Target, the exodeoxyribonuclease VII small subunit from Oscillospiraceae: MRYNMSSELTIEELTAKLKSQLAKLEDNSIPLNEAMEVYREAAITLEQCYDSLDKAKGHLSDINEEIDKLRMKRDEL

Starting antibody Fv: VH: EVQLVESGGGLVQPGGSLRLSCAASGFNVSNRSMSWVRQAPGKGLEWVATIALLGGEKYYLDSVKGRFTISRDSSKNTLYLQMNSLRAEDTAVYYCAPGNNLPFKYWGQGTLVTVSS VL: DIQMTQSPSSLSASVGDRVTITCKASQNVNKYLAWYQQKPGKAPKTLIYLASKLYTGVPSRFSGSGSGTDFTLTISSLQPEDFATYFCLQAYNFPWTFGQGTKVEIK

The site was a helical surface, with acidic Glu37, Glu47, Asp51 and Asp54 and basic Arg40 set around the more hydrophobic Tyr39, Ile44, Leu46 and Tyr50. The heavy chain covered most of it, and the light chain met the Glu37 end. Binder residues carry H: or L: for heavy or light chain, target residues have no prefix, and numbering runs sequentially along each chain. Every structure and outcome here came from a prediction model, and no binding was measured.

The first step was H:F27H + H:L54M + L:Y92D. H:Phe27 had grazed Asp54, H:Leu54 lay against Tyr39, Ala43 and Leu46, and L:Tyr92 rested on Arg40 with a backbone hydrogen bond to it. Predicted binding was weaker, and the starting design remained the baseline. The variant had no reliable placement to inspect. Aspartate might seem a natural partner for Arg40, but it gave up a ring that could lie along the arginine.

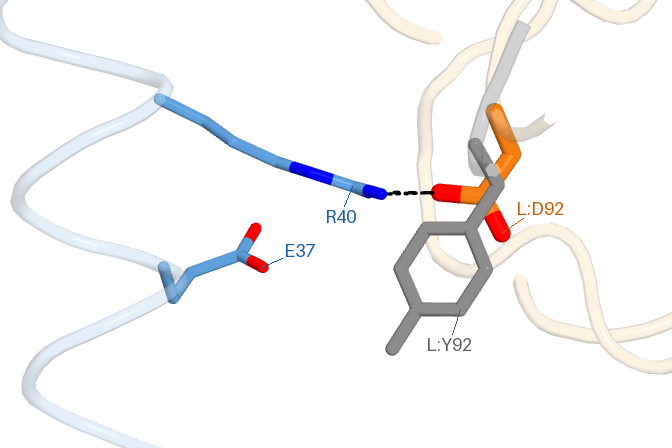
L:Y92D beside Glu37 and Arg40, with the old side chain gray, the new one orange and target residues blue. Throughout, dashed lines are the polar contacts of just the one model drawn; the discussion ignores those that don't recur across predictions.

Next came H:F27K + H:N28R + H:R32I + H:S33V. The first two positions only brushed Asp54, whereas H:Arg32 formed salt bridges with Asp51 and Asp54 and leaned on Tyr50, and H:Ser33 hydrogen-bonded to Glu47. The calculation disfavored the set and left the pose uncertain. Isoleucine and valine offer no polar side-chain partners for carboxylates, and positive charge added nearby apparently did not compensate.

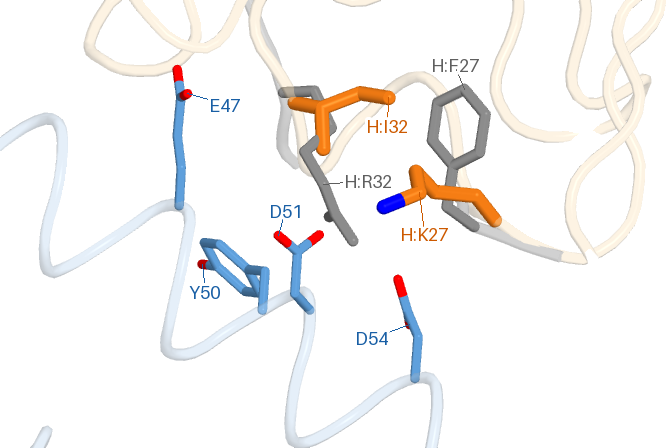
H:R32I and H:F27K overlaid on the earlier pose, near Glu47, Tyr50, Asp51 and Asp54.

H:R32K + H:S33N + L:Y92D + L:N93S altered the same partners of Glu47, Asp51 and Asp54, along with both light-chain residues hydrogen-bonded to Arg40. This was expected to reduce affinity, and no dependable complex emerged. Lysine kept the charge, but lacks the broad guanidinium group that can span neighboring carboxylates, which may have contributed.

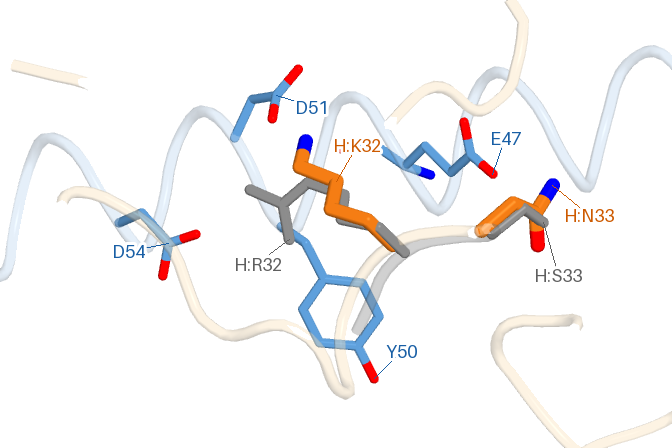
H:R32K and H:S33N overlaid on the earlier pose, facing Glu47, Tyr50, Asp51 and Asp54.

The fourth step was H:N31T + H:G55L + H:N101P + H:L102S. H:Asn31 had sat against Tyr50, H:Gly55 made no lasting contact, H:Asn101 skimmed Arg40 and Ile44, and H:Leu102 pressed on Ile44. The result was a predicted gain, and all four replacements entered the baseline.

The pose shifted. H:Thr31 stayed on Tyr50, H:Leu55 reached Tyr39, and H:Pro101 took over Ile44 while H:Ser102 just grazed Glu47. H:Glu57 gained a hydrogen bond to Tyr39, and H:Leu54 left Leu46. Covering Tyr39 while keeping a nonpolar partner for Ile44 plausibly helped, though no single replacement could be credited.

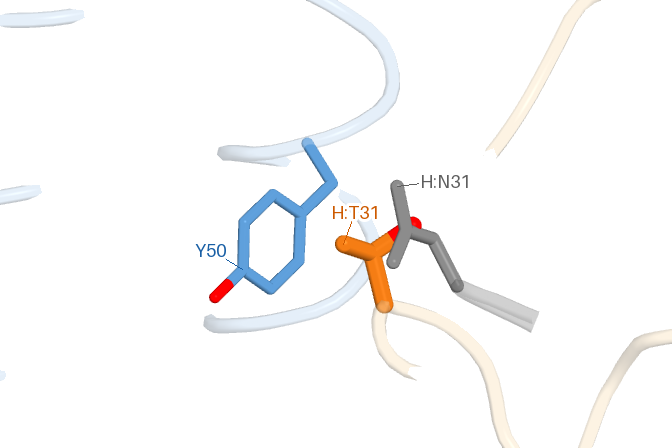
H:N31T next to Tyr50.

H:R32Q + H:G99R + L:Y32V followed. Besides the arginine's salt bridges, it involved H:Gly99, at the edge of Glu47, and L:Tyr32, which hydrogen-bonded to Glu37 and lay against Arg40 and Ile44. The variant underperformed badly in silico and could not be docked with confidence. Glutamine is uncharged, and valine has neither tyrosine's reach nor its hydroxyl, so both ends of the interface probably suffered.

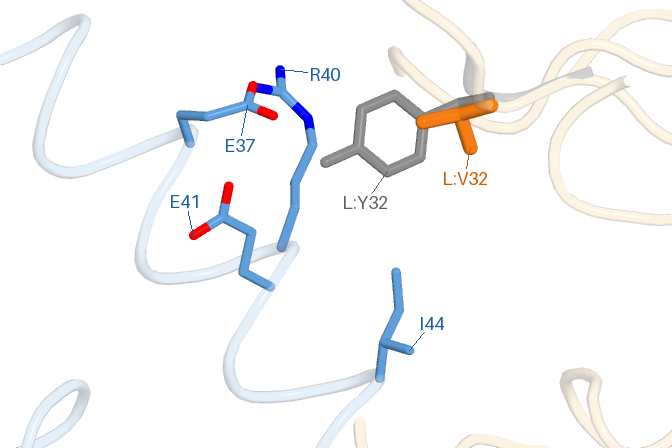
L:Y32V overlaid on the earlier pose, beside Glu37, Arg40, Glu41 and Ile44.

In H:A52V + H:S102H + L:Y32E + L:Y92H, the old heavy-chain residues had only fleeting contact with Tyr39 and Glu47, respectively, while both tyrosines lay against Arg40. A large predicted loss followed, with no trustworthy pose. Glutamate at L:32 would have put a negative charge near Glu37 and Glu41, on top of the lost aromatic surface.

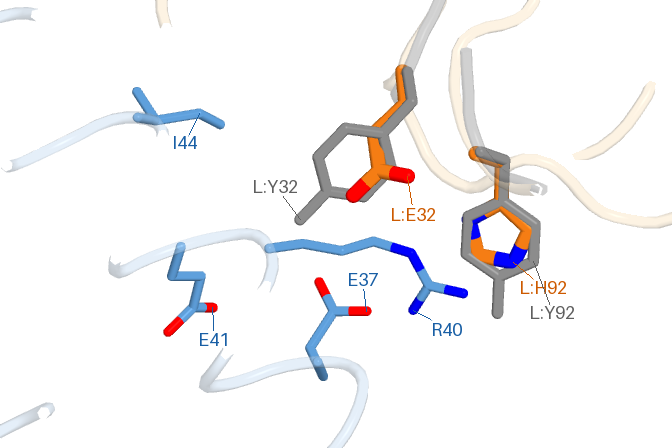
L:Y32E and L:Y92H overlaid on the earlier pose, near Glu37, Arg40, Glu41 and Ile44.

Step seven combined H:R32H + H:L53W + H:E57D + L:Y92E. H:Leu53 had nestled against Leu46, Glu47 and Tyr50, H:Glu57 bonded to Tyr39, and the other two held the aspartate pair and Arg40. Predicted binding was much weaker, and the orientation was unresolved. Tryptophan may have crowded the leucine's niche, aspartate may have fallen short of Tyr39, and the mostly neutral histidine was an unlikely substitute in a salt bridge.

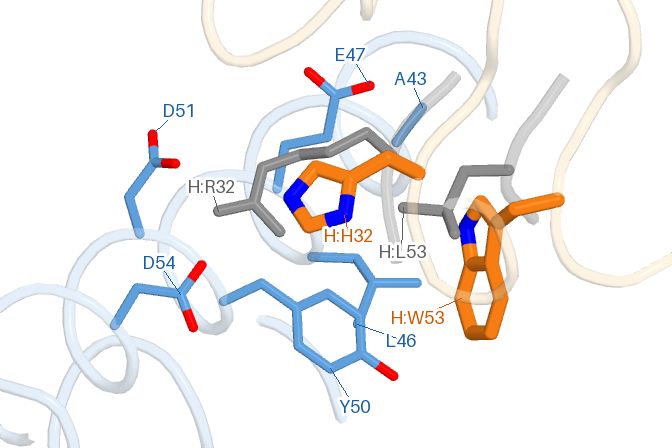
H:L53W and H:R32H overlaid on the earlier pose, with Leu46, Glu47, Tyr50, Asp51 and Asp54.

H:T31M + H:R32I + H:S102M changed the neighboring residues that leaned on Tyr50, one of them also paired with the aspartates, and the serine beside Glu47. The calculation strongly disfavored it and found no convincing arrangement. Extra hydrophobic surface seemed a poor trade for charge pairing on so acidic a patch.

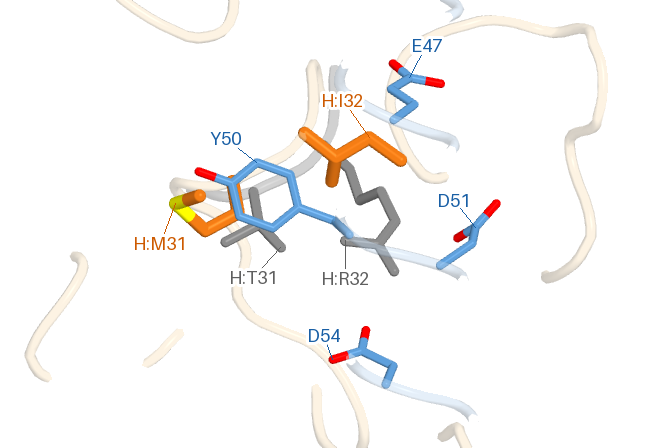
H:R32I and H:T31M overlaid on the earlier pose, near Tyr50, Asp51 and Asp54.

Then came H:R32K + H:K105M + L:Y92F, at the partner of Asp51 and Asp54, a lysine with no steady contact in this baseline, and a tyrosine on Arg40. Affinity was expected to fall sharply, and the binding mode was undefined. Phenylalanine kept the ring and the backbone, which cast suspicion on the arginine replacement, although the missing hydroxyl or the charge removed at H:105 could also have mattered.

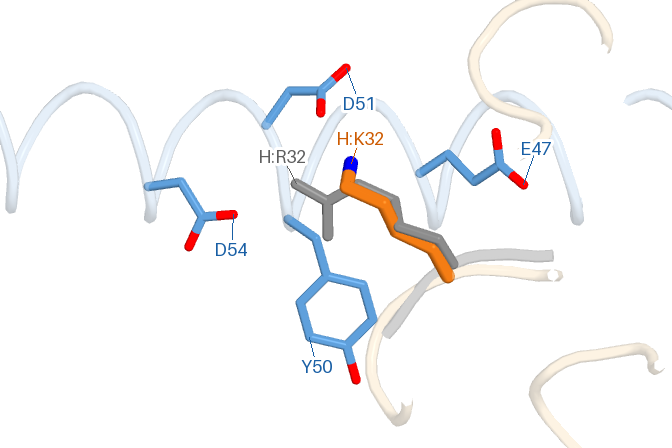
H:R32K overlaid on the earlier pose, opposite Glu47, Tyr50, Asp51 and Asp54.

The tenth step, H:R32H + H:L53I + H:L55M + H:S102Y, replaced the salt-bridging arginine, the leucines on Leu46 and Tyr39, and the serine near Glu47. It underperformed by a wide margin in silico, without a settled pose. Both leucine replacements stayed hydrophobic, so the lost salt bridges were the simpler explanation, though altered shape and added bulk could not be excluded.

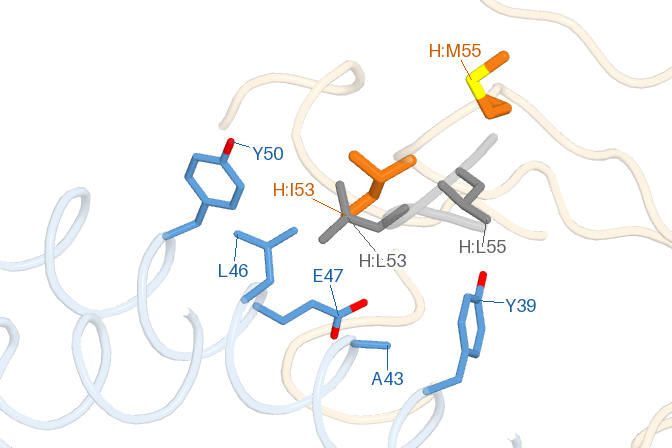
H:L53I and H:L55M overlaid on the earlier pose, against Tyr39, Leu46, Glu47 and Tyr50.

H:F27S + H:S102H + L:Y32G took in marginal contacts with Asp54 and Glu47, plus the tyrosine spanning Glu37, Arg40 and Ile44. The predicted loss was large, and the complex was poorly defined even with H:Arg32 intact. Glycine removed the tyrosine's entire side chain, the likeliest cause, although serine might also have unsettled the first heavy-chain loop.

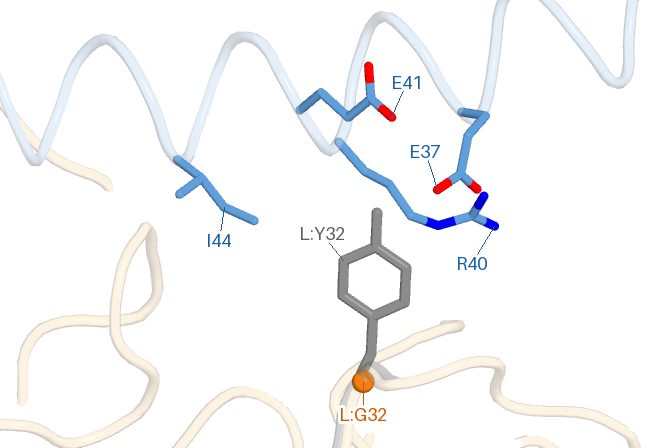
L:Y32G overlaid on the earlier pose, by Glu37, Arg40, Glu41 and Ile44.

Step twelve was H:P103G + L:Y55Q + L:F94Y, at positions where none of the old residues had a steady hold on the target. It was expected to enhance affinity greatly, and all three were carried into the baseline.

The new side chains made no steady contact either. Elsewhere, however, H:Asn100 gained a hydrogen bond to Glu47, H:Pro101 settled against Arg40, and H:Leu54 met Ala42. Glycine may have let the third heavy-chain loop fit more closely, but the contacts did not reveal which replacement was responsible.

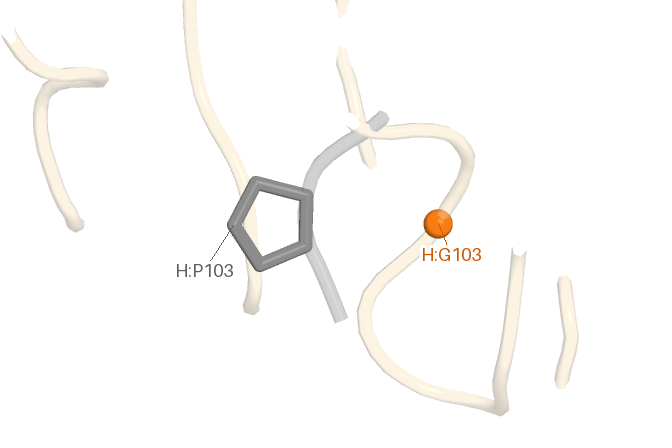
H:P103G, with the old binder overlaid on the new pose and no target residue close enough to be drawn.

H:L54S + H:N100I + L:L50K came next. H:Leu54 had rested on Tyr39 and Ala42, H:Asn100 touched Ile44 and bonded to Glu47, and L:Leu50 just reached Ile44. The calculation went heavily against this variant and gave no credible placement. It made nonpolar contacts polar and stripped Glu47 of an amide partner, probably mismatching the surface in both directions.

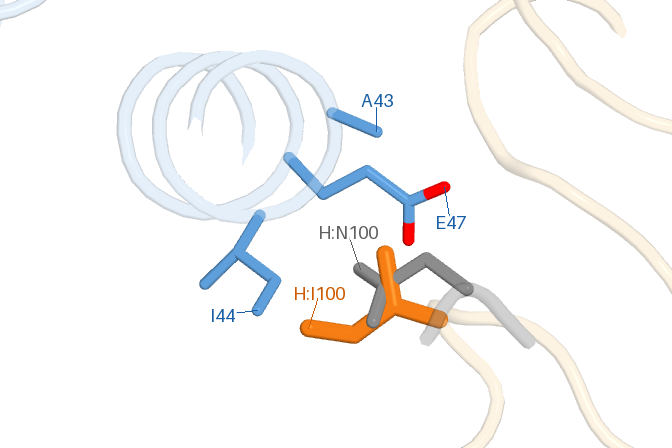
H:N100I beside Ala43, Ile44 and Glu47.

In H:F27Y + H:L53R + L:Y32Q + L:Y92K, the old residues were the phenylalanine near Asp54, the leucine on Leu46, Glu47 and Tyr50, and the tyrosines on Arg40, with L:Tyr32 now bonded to both Glu37 and Glu41. Predicted binding was far weaker, and the pose was indeterminate. Glutamine could donate hydrogen bonds but hardly replace a ring, while lysine risked repelling Arg40 and arginine brought charge into a largely hydrophobic niche.

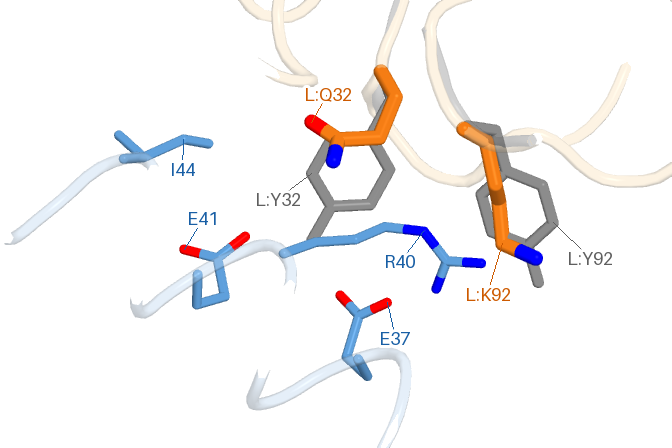
L:Y32Q and L:Y92K overlaid on the earlier pose, around Glu37, Arg40, Glu41 and Ile44.

H:T31E + H:R32H + H:L55P + H:S102G replaced the threonine on Tyr50, the arginine on the aspartates, the leucine on Tyr39 and the serine that now lay against Ile44. This brought a steep predicted loss, with no firm model of the complex. Adding an acid while removing a base probably made the loop a poor match for Asp51 and Asp54, and proline may have distorted the neighboring loop.

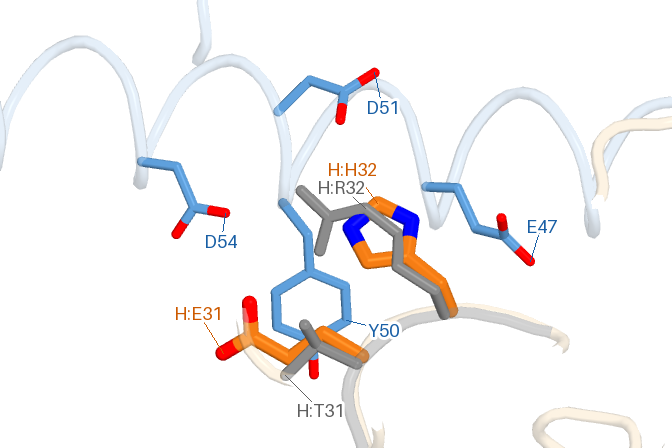
H:R32H and H:T31E overlaid on the earlier pose, near Glu47, Tyr50, Asp51 and Asp54.

The best design was the baseline from step twelve, carrying H:N31T + H:G55L + H:N101P + H:L102S + H:P103G + L:Y55Q + L:F94Y. It far outperformed the start in silico, with a moderately confident interface.

Final antibody Fv: VH: EVQLVESGGGLVQPGGSLRLSCAASGFNVSTRSMSWVRQAPGKGLEWVATIALLLGEKYYLDSVKGRFTISRDSSKNTLYLQMNSLRAEDTAVYYCAPGNPSGFKYWGQGTLVTVSS VL: DIQMTQSPSSLSASVGDRVTITCKASQNVNKYLAWYQQKPGKAPKTLIYLASKLQTGVPSRFSGSGSGTDFTLTISSLQPEDFATYFCLQAYNYPWTFGQGTKVEIK

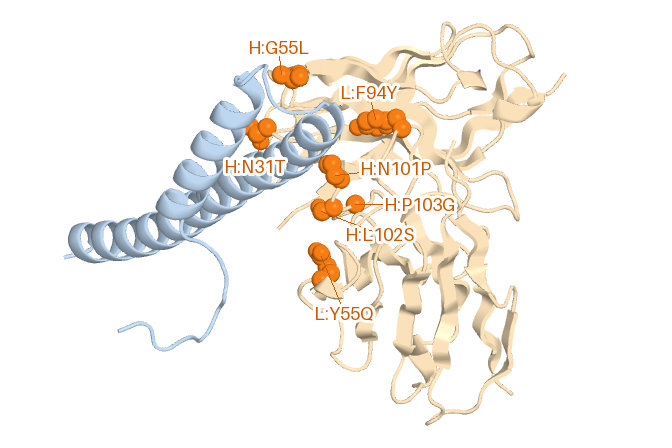
The final complex, with the target pale blue, the binder pale orange and side chains that differ from the start as orange spheres.

Since replacements always came in groups, the lessons for individual positions remained inferences. The predictions favored positive charge opposite Asp51 and Asp54, supplied by H:Arg32, with H:Lys105 also reaching Asp51. Glu47 was suited by small hydrogen-bond donors, H:Ser33 and H:Asn100. Leucines at H:53, H:54 and H:55 covered the stretch from Tyr39 to Tyr50, supported by H:Thr31 on Tyr50 and the hydrogen bond from H:Glu57 to Tyr39, while compact H:Pro101 and H:Ser102 fitted against Ile44. At the other end, the favored arrangement had tyrosines at L:32 and L:92 against Arg40, with L:Asn93 bonded to that arginine, and L:Asn30, L:Lys31 and L:Tyr32 serving Glu37 and Glu41.

The calculation disfavored every set that replaced H:Arg32, H:Leu53 or either of those tyrosines, even conservatively, so these were the positions to leave alone. It also argued against acids beside the target's carboxylates and polar residues on its nonpolar patches. What it favored was keeping those anchors and adjusting the loops around them, including positions that did not touch the target.